Researcher: The target is a bacterial DUF3471 domain-containing protein, with this sequence: REDWGPLYQKAIGWLNNPVGSLVGKPPPPKPAPAKPLRDYAGVYASDYWGPAVVTEHDGTLHLAMGPKSHTVALTHWDGDTFTFPLTDENAPPGTISKAVFSNDTLNLEYYDTEKLGTFAR

The starting minibinder is: GLTREEKLKKVEKEMEKLKKDYLKKVKKVKEEGIKAIKKKKKPPEKTHDELNAKLRKLKRNLKKQYKKALKKLN

Computed backbone of the complex, before any changes:
């Protein structure tokens, strides 16, 4: 019996490719500053995804989504753009999403593949 | 018969077809979820639970199909 385990791992590798426009990209060396972080806080709603709750705690923004309020820290990237890692079981390891704030909207890149990823407060 | 290299090429082609079929099914499942939420027949969280269950099953089935295809190399 031949050991197909290594061939299988190679074949399914694409299922584990991290997703996101910023995967593998270095952060900007001189990012434009964010606004005071509390300015971003609020409940941003999507008819499809439900609420995305943004809170500020100890100088860090947090994003909570879903009925179990799974929470992740937002890392500043550039200007009004932040990033967060996906820990969802359907997201490949290493997947990174942008979180882009614009006035009263929040676009979550990972949730936007069907153009449903803009949330509004 | 076929050489090992010829068998490998056939299995790789089969796995590429399986990948394409899987991605098509994922797209269809997501489209069905969008329609279901727009119709408001049930709470959105229940629709997402059902969507996620279907997606898990599709991924599990693809993994089984890959293993079955690779066994053809034995």
């Amino acid at each position: 019996r031949e050991d197909w385990g290594p061939l299988y791992q190679k074949a399914i590798g694409w299922l584990n490719n991290p997703v996101g426009s910023l995967v593998g990209k270095p952060p900007p060396p001189k990012p434009a500053p964010a606004k005071p972080l509390r300015d971003y806080a609020g409940v941003y709603a999507s008819d499809y995804w439900g609420p995305a709750v943004v809170t500020e705690h100890d100088g860090t923004l947090h994003l909570a989504m879903g009925p179990k309020s799974h929470t992740v820290a937002l890392t500043h990237w550039d200007g009004d753009t932040f990033t967060f890692p996906l820990t969802d079981e359907n997201a490949p390891p290493g997947t990174i999403s942008k979180a882009v704030f614009s006035n009263d909207t929040l676009n979550l890149e990972y949730y936007d593949t069907e153009k449903l990823g803009t949330f509004a407060r | 018969g076929l050489t090992r290299e010829e068998k490998l090429k056939k299995v790789e082609k089969e796995m590429e077809k399986l990948k394409k079929d899987y991605l098509k099914k994922v797209k269809k499942v997501k489209e069905e979820g969008i329609k279901a939420i727009k119709k408001k027949k049930k709470p959105p969280e229940k629709t997402h639970d059902e969507l996620n269950a279907k997606l898990r099953k599709l991924k599990r089935n693809l993994k089984k199909q890959y293993k079955k295809a690779l066994k053809k190399l034995n």

Modeller: All structures and binding outcomes here come from computation, and none is a measurement.

Researcher: The first round changes the binder by K to Q at position 27 and P to I at position 44. What happens?

Modeller: Computed binding goes up, and this design becomes the incumbent. In the binder's first helix, Q27 grazes target E114, where lysine made no steady contact. In its second helix, P44 only brushed target Y48, while I44 lightly touches the loop from D47 to G50. Isoleucine may also suit a helix better than proline, but neither mutation is tested alone.

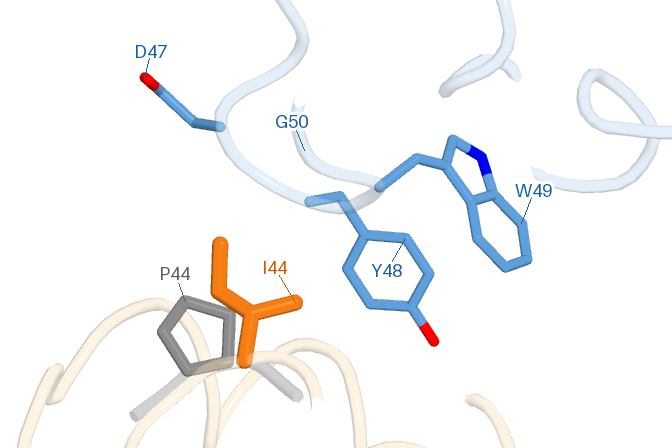
P to I at position 44 beside target D47, Y48, W49 and G50, with the old side chain gray, the new one orange and target residues blue. Each close-up shows one of several predicted models, with close polar atoms joined by dashes; the text counts only contacts that most of the models share.

Researcher: What about H to N at position 48 and K to R at position 71?

Modeller: The pair is predicted to destabilize the complex greatly. Binder H48, in the second helix, hydrogen-bonds to the backbone of target Y48 and packs against Y48 and W49. The smaller asparagine holds none of these contacts. R71 rests on target W4 just as lysine did, so losing the histidine ring is the likelier cause.

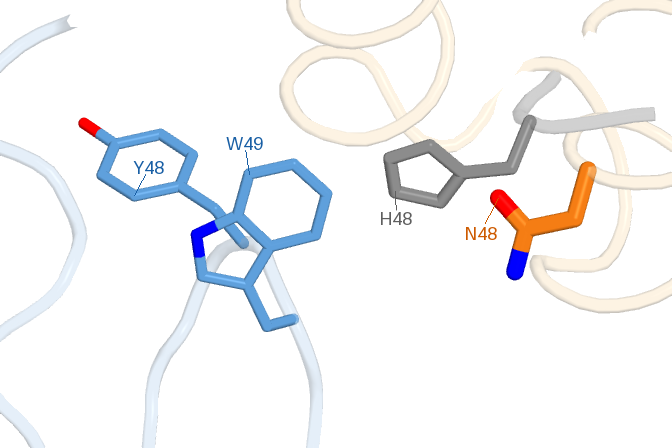
H to N at position 48, with target Y48 and W49.

Researcher: And I to R at position 34 with K to L at position 63?

Modeller: Computed binding holds level, so the incumbent stays. Like isoleucine, R34 lies against target Y48 and L116. It gains a salt bridge to target E114 while binder K30 loses its own, which looks like an even trade. L63 keeps target I12 but lets go of Y8.

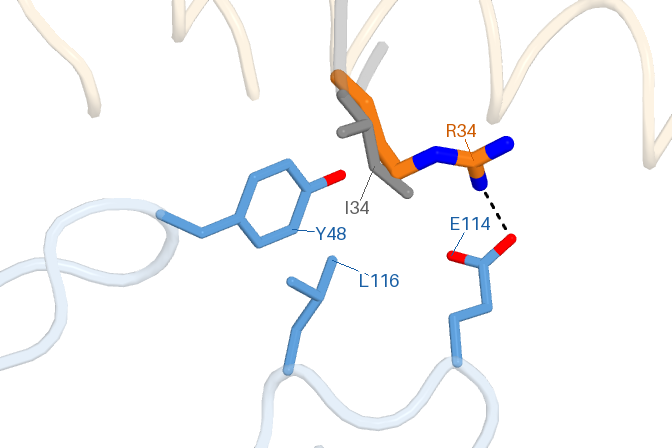
I to R at position 34, with target Y48, E114 and L116.

Researcher: Next come R to N at position 4, N to H at 52, L to M at 62 and K to Y at 67.

Modeller: Together they are predicted to diminish binding sharply. Binder N4 loses arginine's salt bridge to target E2, and H52 gives up the hydrogen bond to target N90. M62 extends from target W14 to I12 and L15, and Y67 stays on Y8. The lost polar contacts may outweigh the added packing.

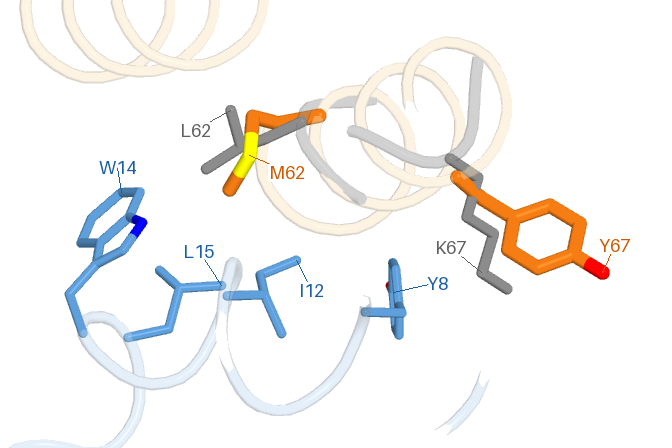
L to M at position 62 and K to Y at 67, with target Y8, I12, W14 and L15.

Researcher: How about K to H at position 19, I to F at 34, L to F at 62 and K to L at 67?

Modeller: Computed binding goes down steeply. F34 keeps target Y48 and L116 but loses E114. H19 and F62 still meet target W14, with F62 adding L15, and L67 still meets Y8. However, binder Y22 comes off W14 and binder M15 shifts from target A11 to L7, so the new rings may disturb how the helices sit.

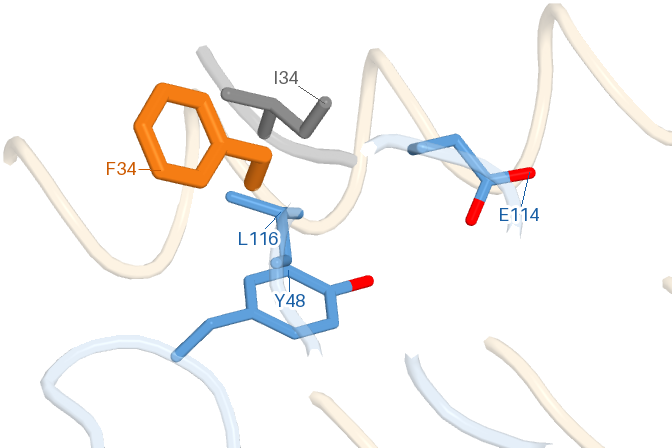
I to F at position 34, with target Y48, E114 and L116.

Researcher: Suppose we take K to Q at position 19, L to M at 23, E to S at 45 and L to F at 70.

Modeller: Predicted binding is essentially unchanged, and none is kept. Near the end of the binder's second helix, F70 adds target W4 and A11 to the L7 and Y8 that leucine covered. Q19 and M23 lie on target W14, and S45 stays on P67. The broader packing brings no net gain in this combination.

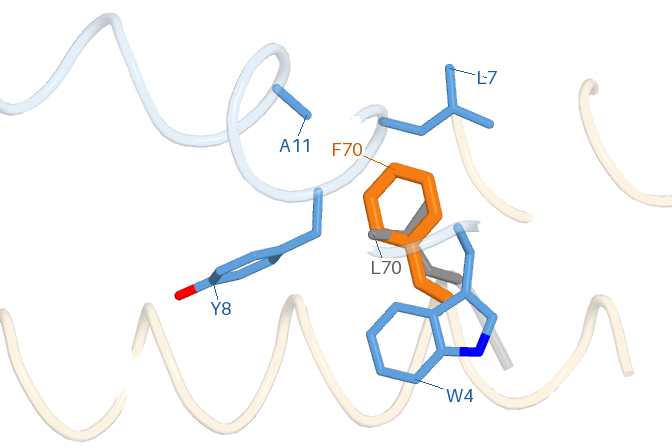
L to F at position 70, with target W4, L7, Y8 and A11.

Researcher: What of K to A at position 19, Y to R at 22, L to F at 23 and L to E at 70?

Modeller: They are predicted to destabilize the complex severely, and no reliable binding arrangement emerges. In the incumbent, binder K19 and Y22 lie against target W14, and L70 against L7 and Y8. Trimming one side chain and putting charges at the other two sites plausibly spoils the hydrophobic fit along this target helix.

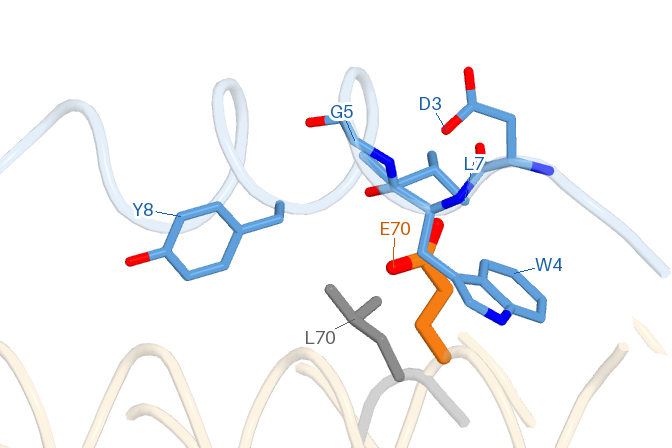
L to E at position 70, laid onto the earlier design's pose, near target W4, L7 and Y8.

Researcher: Now R to Y at position 4 and L to W at position 73?

Modeller: Computed binding barely moves, and the incumbent stands. Binder Y4 exchanges the salt bridge for packing on target E2 and W4, while W73 skims W4 instead of L7. Binder K7, L8 and V11 also meet the target's helix. The salt bridge seems replaceable when new packing accompanies its loss.

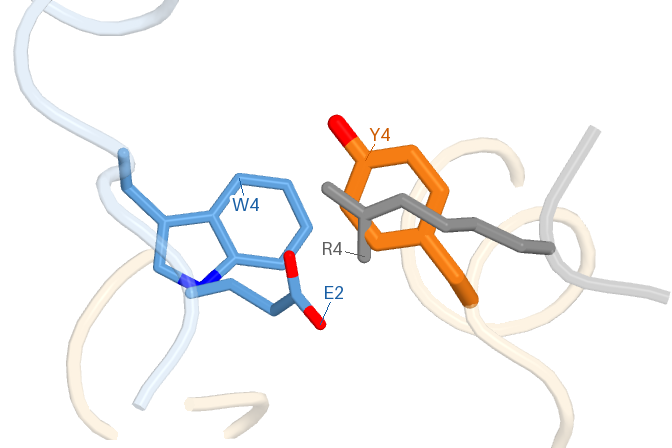
R to Y at position 4, with target E2 and W4.

Researcher: Take R to K at position 4, K to Y at 30, L to I at 62 and L to V at 70.

Modeller: A large drop in binding is predicted. Binder K4 hardly reaches target E2, and Y30 packs on target W49 and E114 without lysine's charge, so both salt bridges go. Binder N52 also loses its hydrogen bond to target N90. I62 keeps target W14, while V70 trades L7 for W4. Several polar losses together may explain the drop.

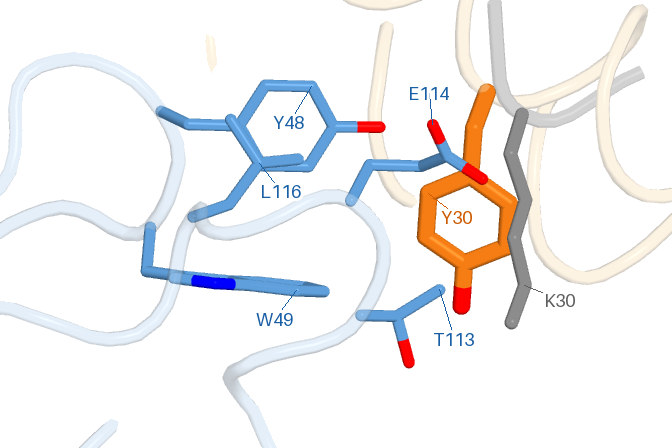
K to Y at position 30, near target Y48, W49 and E114.

Researcher: What do E to D at position 45 and N to D at position 52 do?

Modeller: They leave computed binding about where it was and are not adopted. In the binder's second helix, D45 rests on target P67 as glutamate did. D52 preserves the hydrogen bond to target N90 but brings a negative charge near target D88, with no evident net cost.

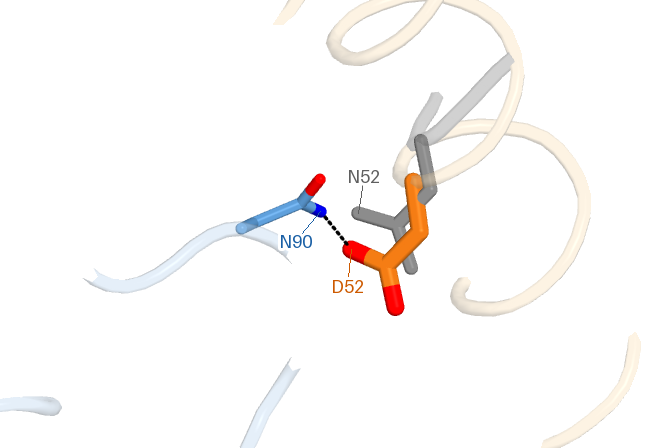
N to D at position 52, with target N90.

Researcher: And I to R at position 34, I to V at 37, E to D at 45 and N to D at 74?

Modeller: No appreciable change in binding is predicted, so the incumbent remains. R34 again takes over the salt bridge to target E114 from binder K30. The smaller V37 still reaches target Y48, and D45 keeps P67. At the binder's tip, D74 lies against target R1, where asparagine grazed E2 and W4. Contacts are mostly kept or exchanged.

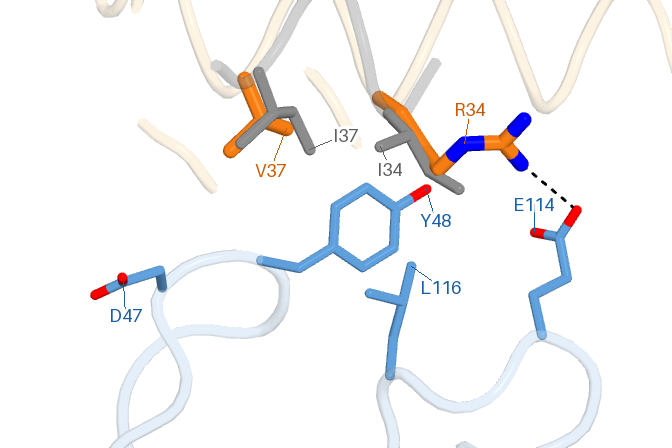
I to R at position 34 and I to V at 37, with target D47, Y48, E114 and L116.

Researcher: Then M to L at position 15, E to D at 45, L to F at 70 and N to D at 74?

Modeller: This set is predicted to stabilize the complex, and all four mutations enter the new incumbent. F70 spreads over target W4, L7, Y8 and A11, a patch well suited to an aromatic ring, and D74 hydrogen-bonds to W4. Binder L15 touches target A11 more lightly than methionine did, and D45 stays on P67. F70 and D74 each appeared in a neutral round, so they may help jointly, though no single mutation can take the credit.

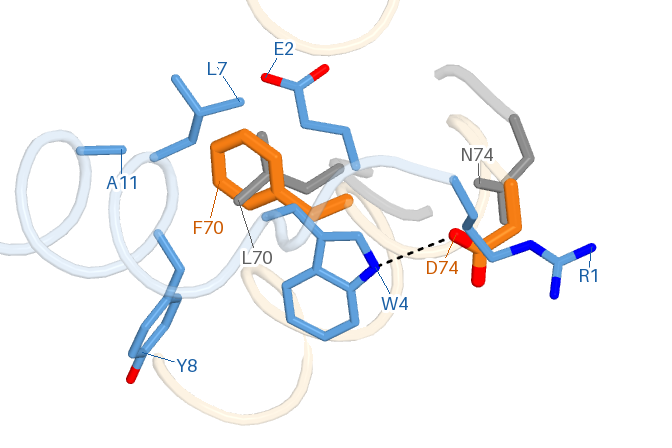
L to F at position 70 and N to D at 74, with target R1, E2, W4, L7, Y8 and A11.

Researcher: From there, what about D to M at position 45, K to W at 59, Y to R at 66 and D to V at 74?

Modeller: Computed binding goes down drastically, with no dependable placement on the target. Binder Y66 had packed against target Y8, A11 and I12 and hydrogen-bonded to W14, a dual role that arginine probably cannot fill. Valine's side chain cannot hydrogen-bond to target W4, and the contacts of binder D45 with P67 and K59 with L15 are also at stake.

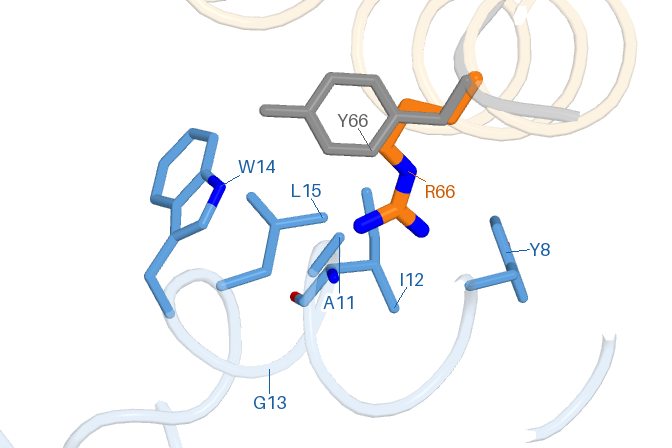
Y to R at position 66, laid onto the earlier design's pose, near target Y8, A11, I12 and W14.

Researcher: Consider I to E at position 44, L to N at 62, F to R at 70 and L to N at 73.

Modeller: The complex is predicted to be greatly destabilized, and its arrangement is uncertain. Four hydrophobic side chains in the binder's second helix turn polar or charged. I44 and L73 made only light contacts, but L62 covered target I12, W14 and L15, and F70 the patch around Y8, so those two probably matter more.

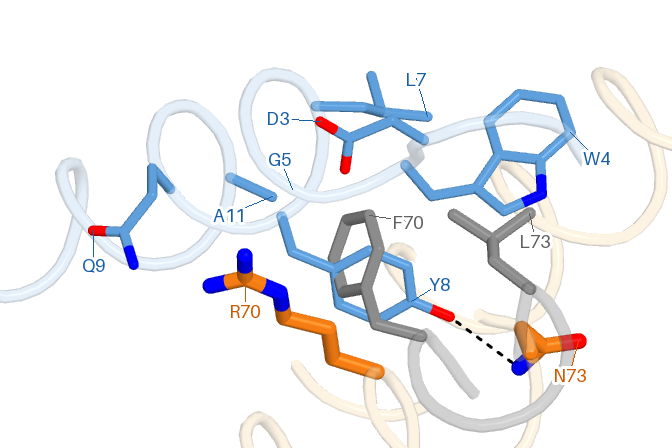
F to R at position 70 and L to N at 73, near target W4, L7, Y8 and A11.

Researcher: How do K to L at position 63 and D to N at position 74 fare?

Modeller: They are predicted to diminish binding. N74 loses the hydrogen bond to target W4 and merely brushes R1, E2 and W4. L63 keeps target I12 but loses L15, and binder K59 and L62 each shed a contact. Leucine at 63 appeared in a neutral round, which tentatively points to the loss of aspartate.

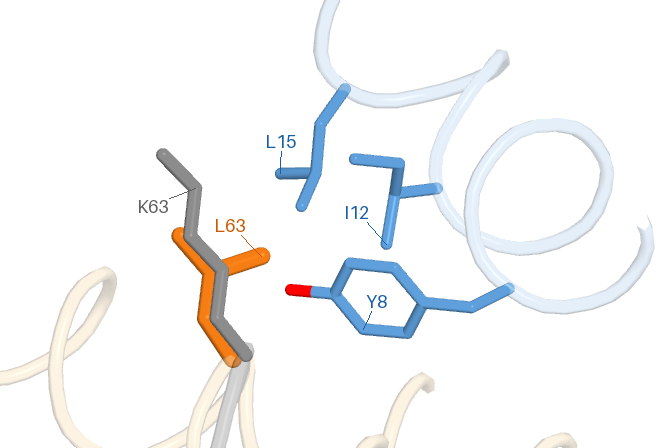
K to L at position 63, with target Y8, I12 and L15.

Researcher: What follows from K to R at position 19, I to V at 37, Y to S at 66 and F to L at 70?

Modeller: Computed binding goes down. The small S66 retains only target I12, losing Y8, A11 and the hydrogen bond to W14, while L70 gives up W4 and A11. R19 and V37 keep their partners, though binder R4 loses its salt bridge. Removing two rings from the target's helix is the likely cost.

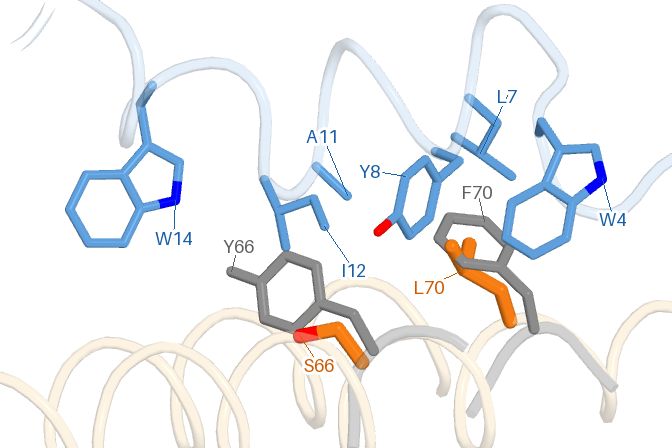
F to L at position 70 and Y to S at 66, with target W4, L7, Y8, A11, I12 and W14.

Researcher: And D to N at position 45 with F to Y at position 70?

Modeller: Predicted binding stays much the same, so the incumbent is retained. Y70 covers the same four target residues as phenylalanine, suggesting that the ring matters and a hydroxyl is tolerated. N45 stays on target P67, a contact that apparently needs no charge.

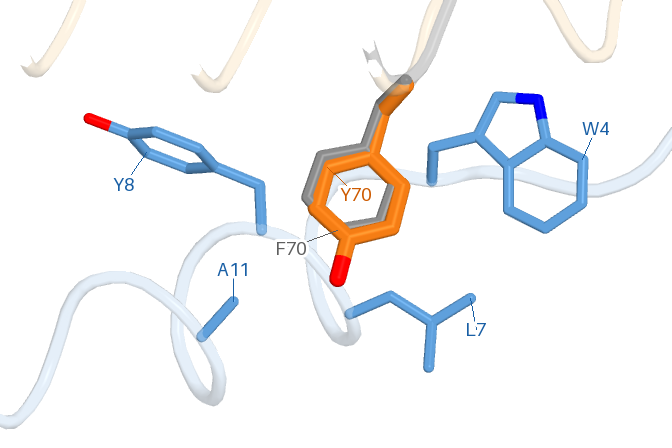
F to Y at position 70, with target W4, L7, Y8 and A11.

Researcher: What about L to M at position 62, K to L at 67, F to M at 70 and L to Y at 73?

Modeller: These are predicted to destabilize the complex. M62 keeps leucine's partners and Y73 only skims target W4, but L67 loses W4 and M70 loses A11. Binder Y22 also leaves target L15, and I34 leaves E114. Lysine's reach and phenylalanine's flat face may fit better, despite some new contacts elsewhere.

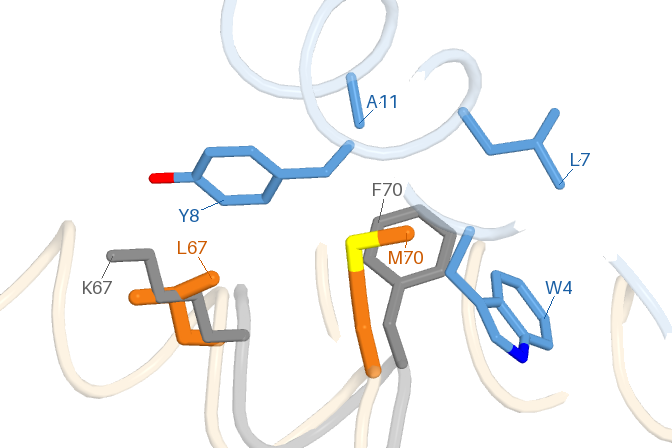
F to M at position 70 and K to L at 67, with target W4, L7, Y8 and A11.

Researcher: And K to V at position 30, K to Y at 63, Y to L at 66 and K to V at 67?

Modeller: Computed binding falls a long way, and no trustworthy arrangement is found. Valine cannot form binder K30's salt bridge to target E114, and leucine lacks Y66's ring and hydroxyl. Binder K63 and K67 had laid their long side chains across target I12 and L15, and W4 and Y8, respectively. Any of these changes could contribute.

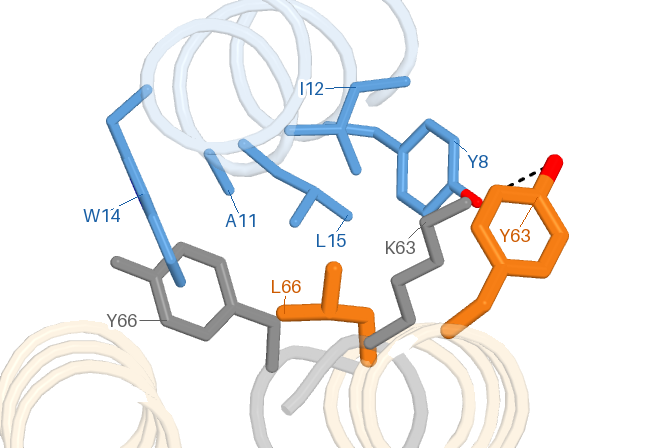
Y to L at position 66 and K to Y at 63, with target Y8, A11, I12, W14 and L15.

Researcher: Which design is best overall?

Modeller: The incumbent from round twelve, carrying L15, Q27, I44, D45, F70 and D74. Its interface is confidently modelled, and it is predicted to bind far better than the start: GLTREEKLKKVEKELEKLKKDYLKKVQKVKEEGIKAIKKKKKPIDKTHDELNAKLRKLKRNLKKQYKKAFKKLD

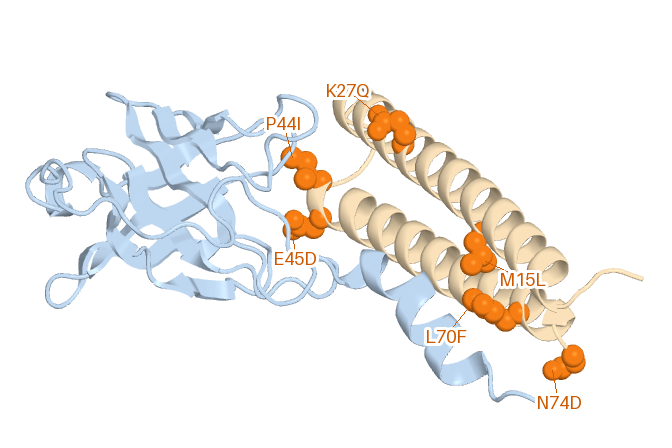
The whole final complex, target pale blue and binder pale orange, with side chains that differ from the start as orange spheres.

Researcher: So what does this target want from a binder?

Modeller: The predictions favor broad hydrophobic coverage of the target helix from W4 to L15. On the binder, that means phenylalanine or tyrosine at 70, tyrosines at 22 and 66, leucine at 62 and long lysines at 63 and 67, with aspartate at 74 hydrogen-bonding to target W4.

At the target's loops, they favor binder H48 against Y48 and W49, aliphatic side chains at 34 and 37, and a positive charge for target E114, from K30 or alternatively R34. Position 52 suits asparagine or aspartate for the hydrogen bond to target N90, while position 45 accepts several polar residues.

They disfavor shrinking H48 or Y66, putting charges at 22, 66 or 70, and shedding several polar contacts at once. Since the mutations came in groups, these preferences for individual positions remain inferences.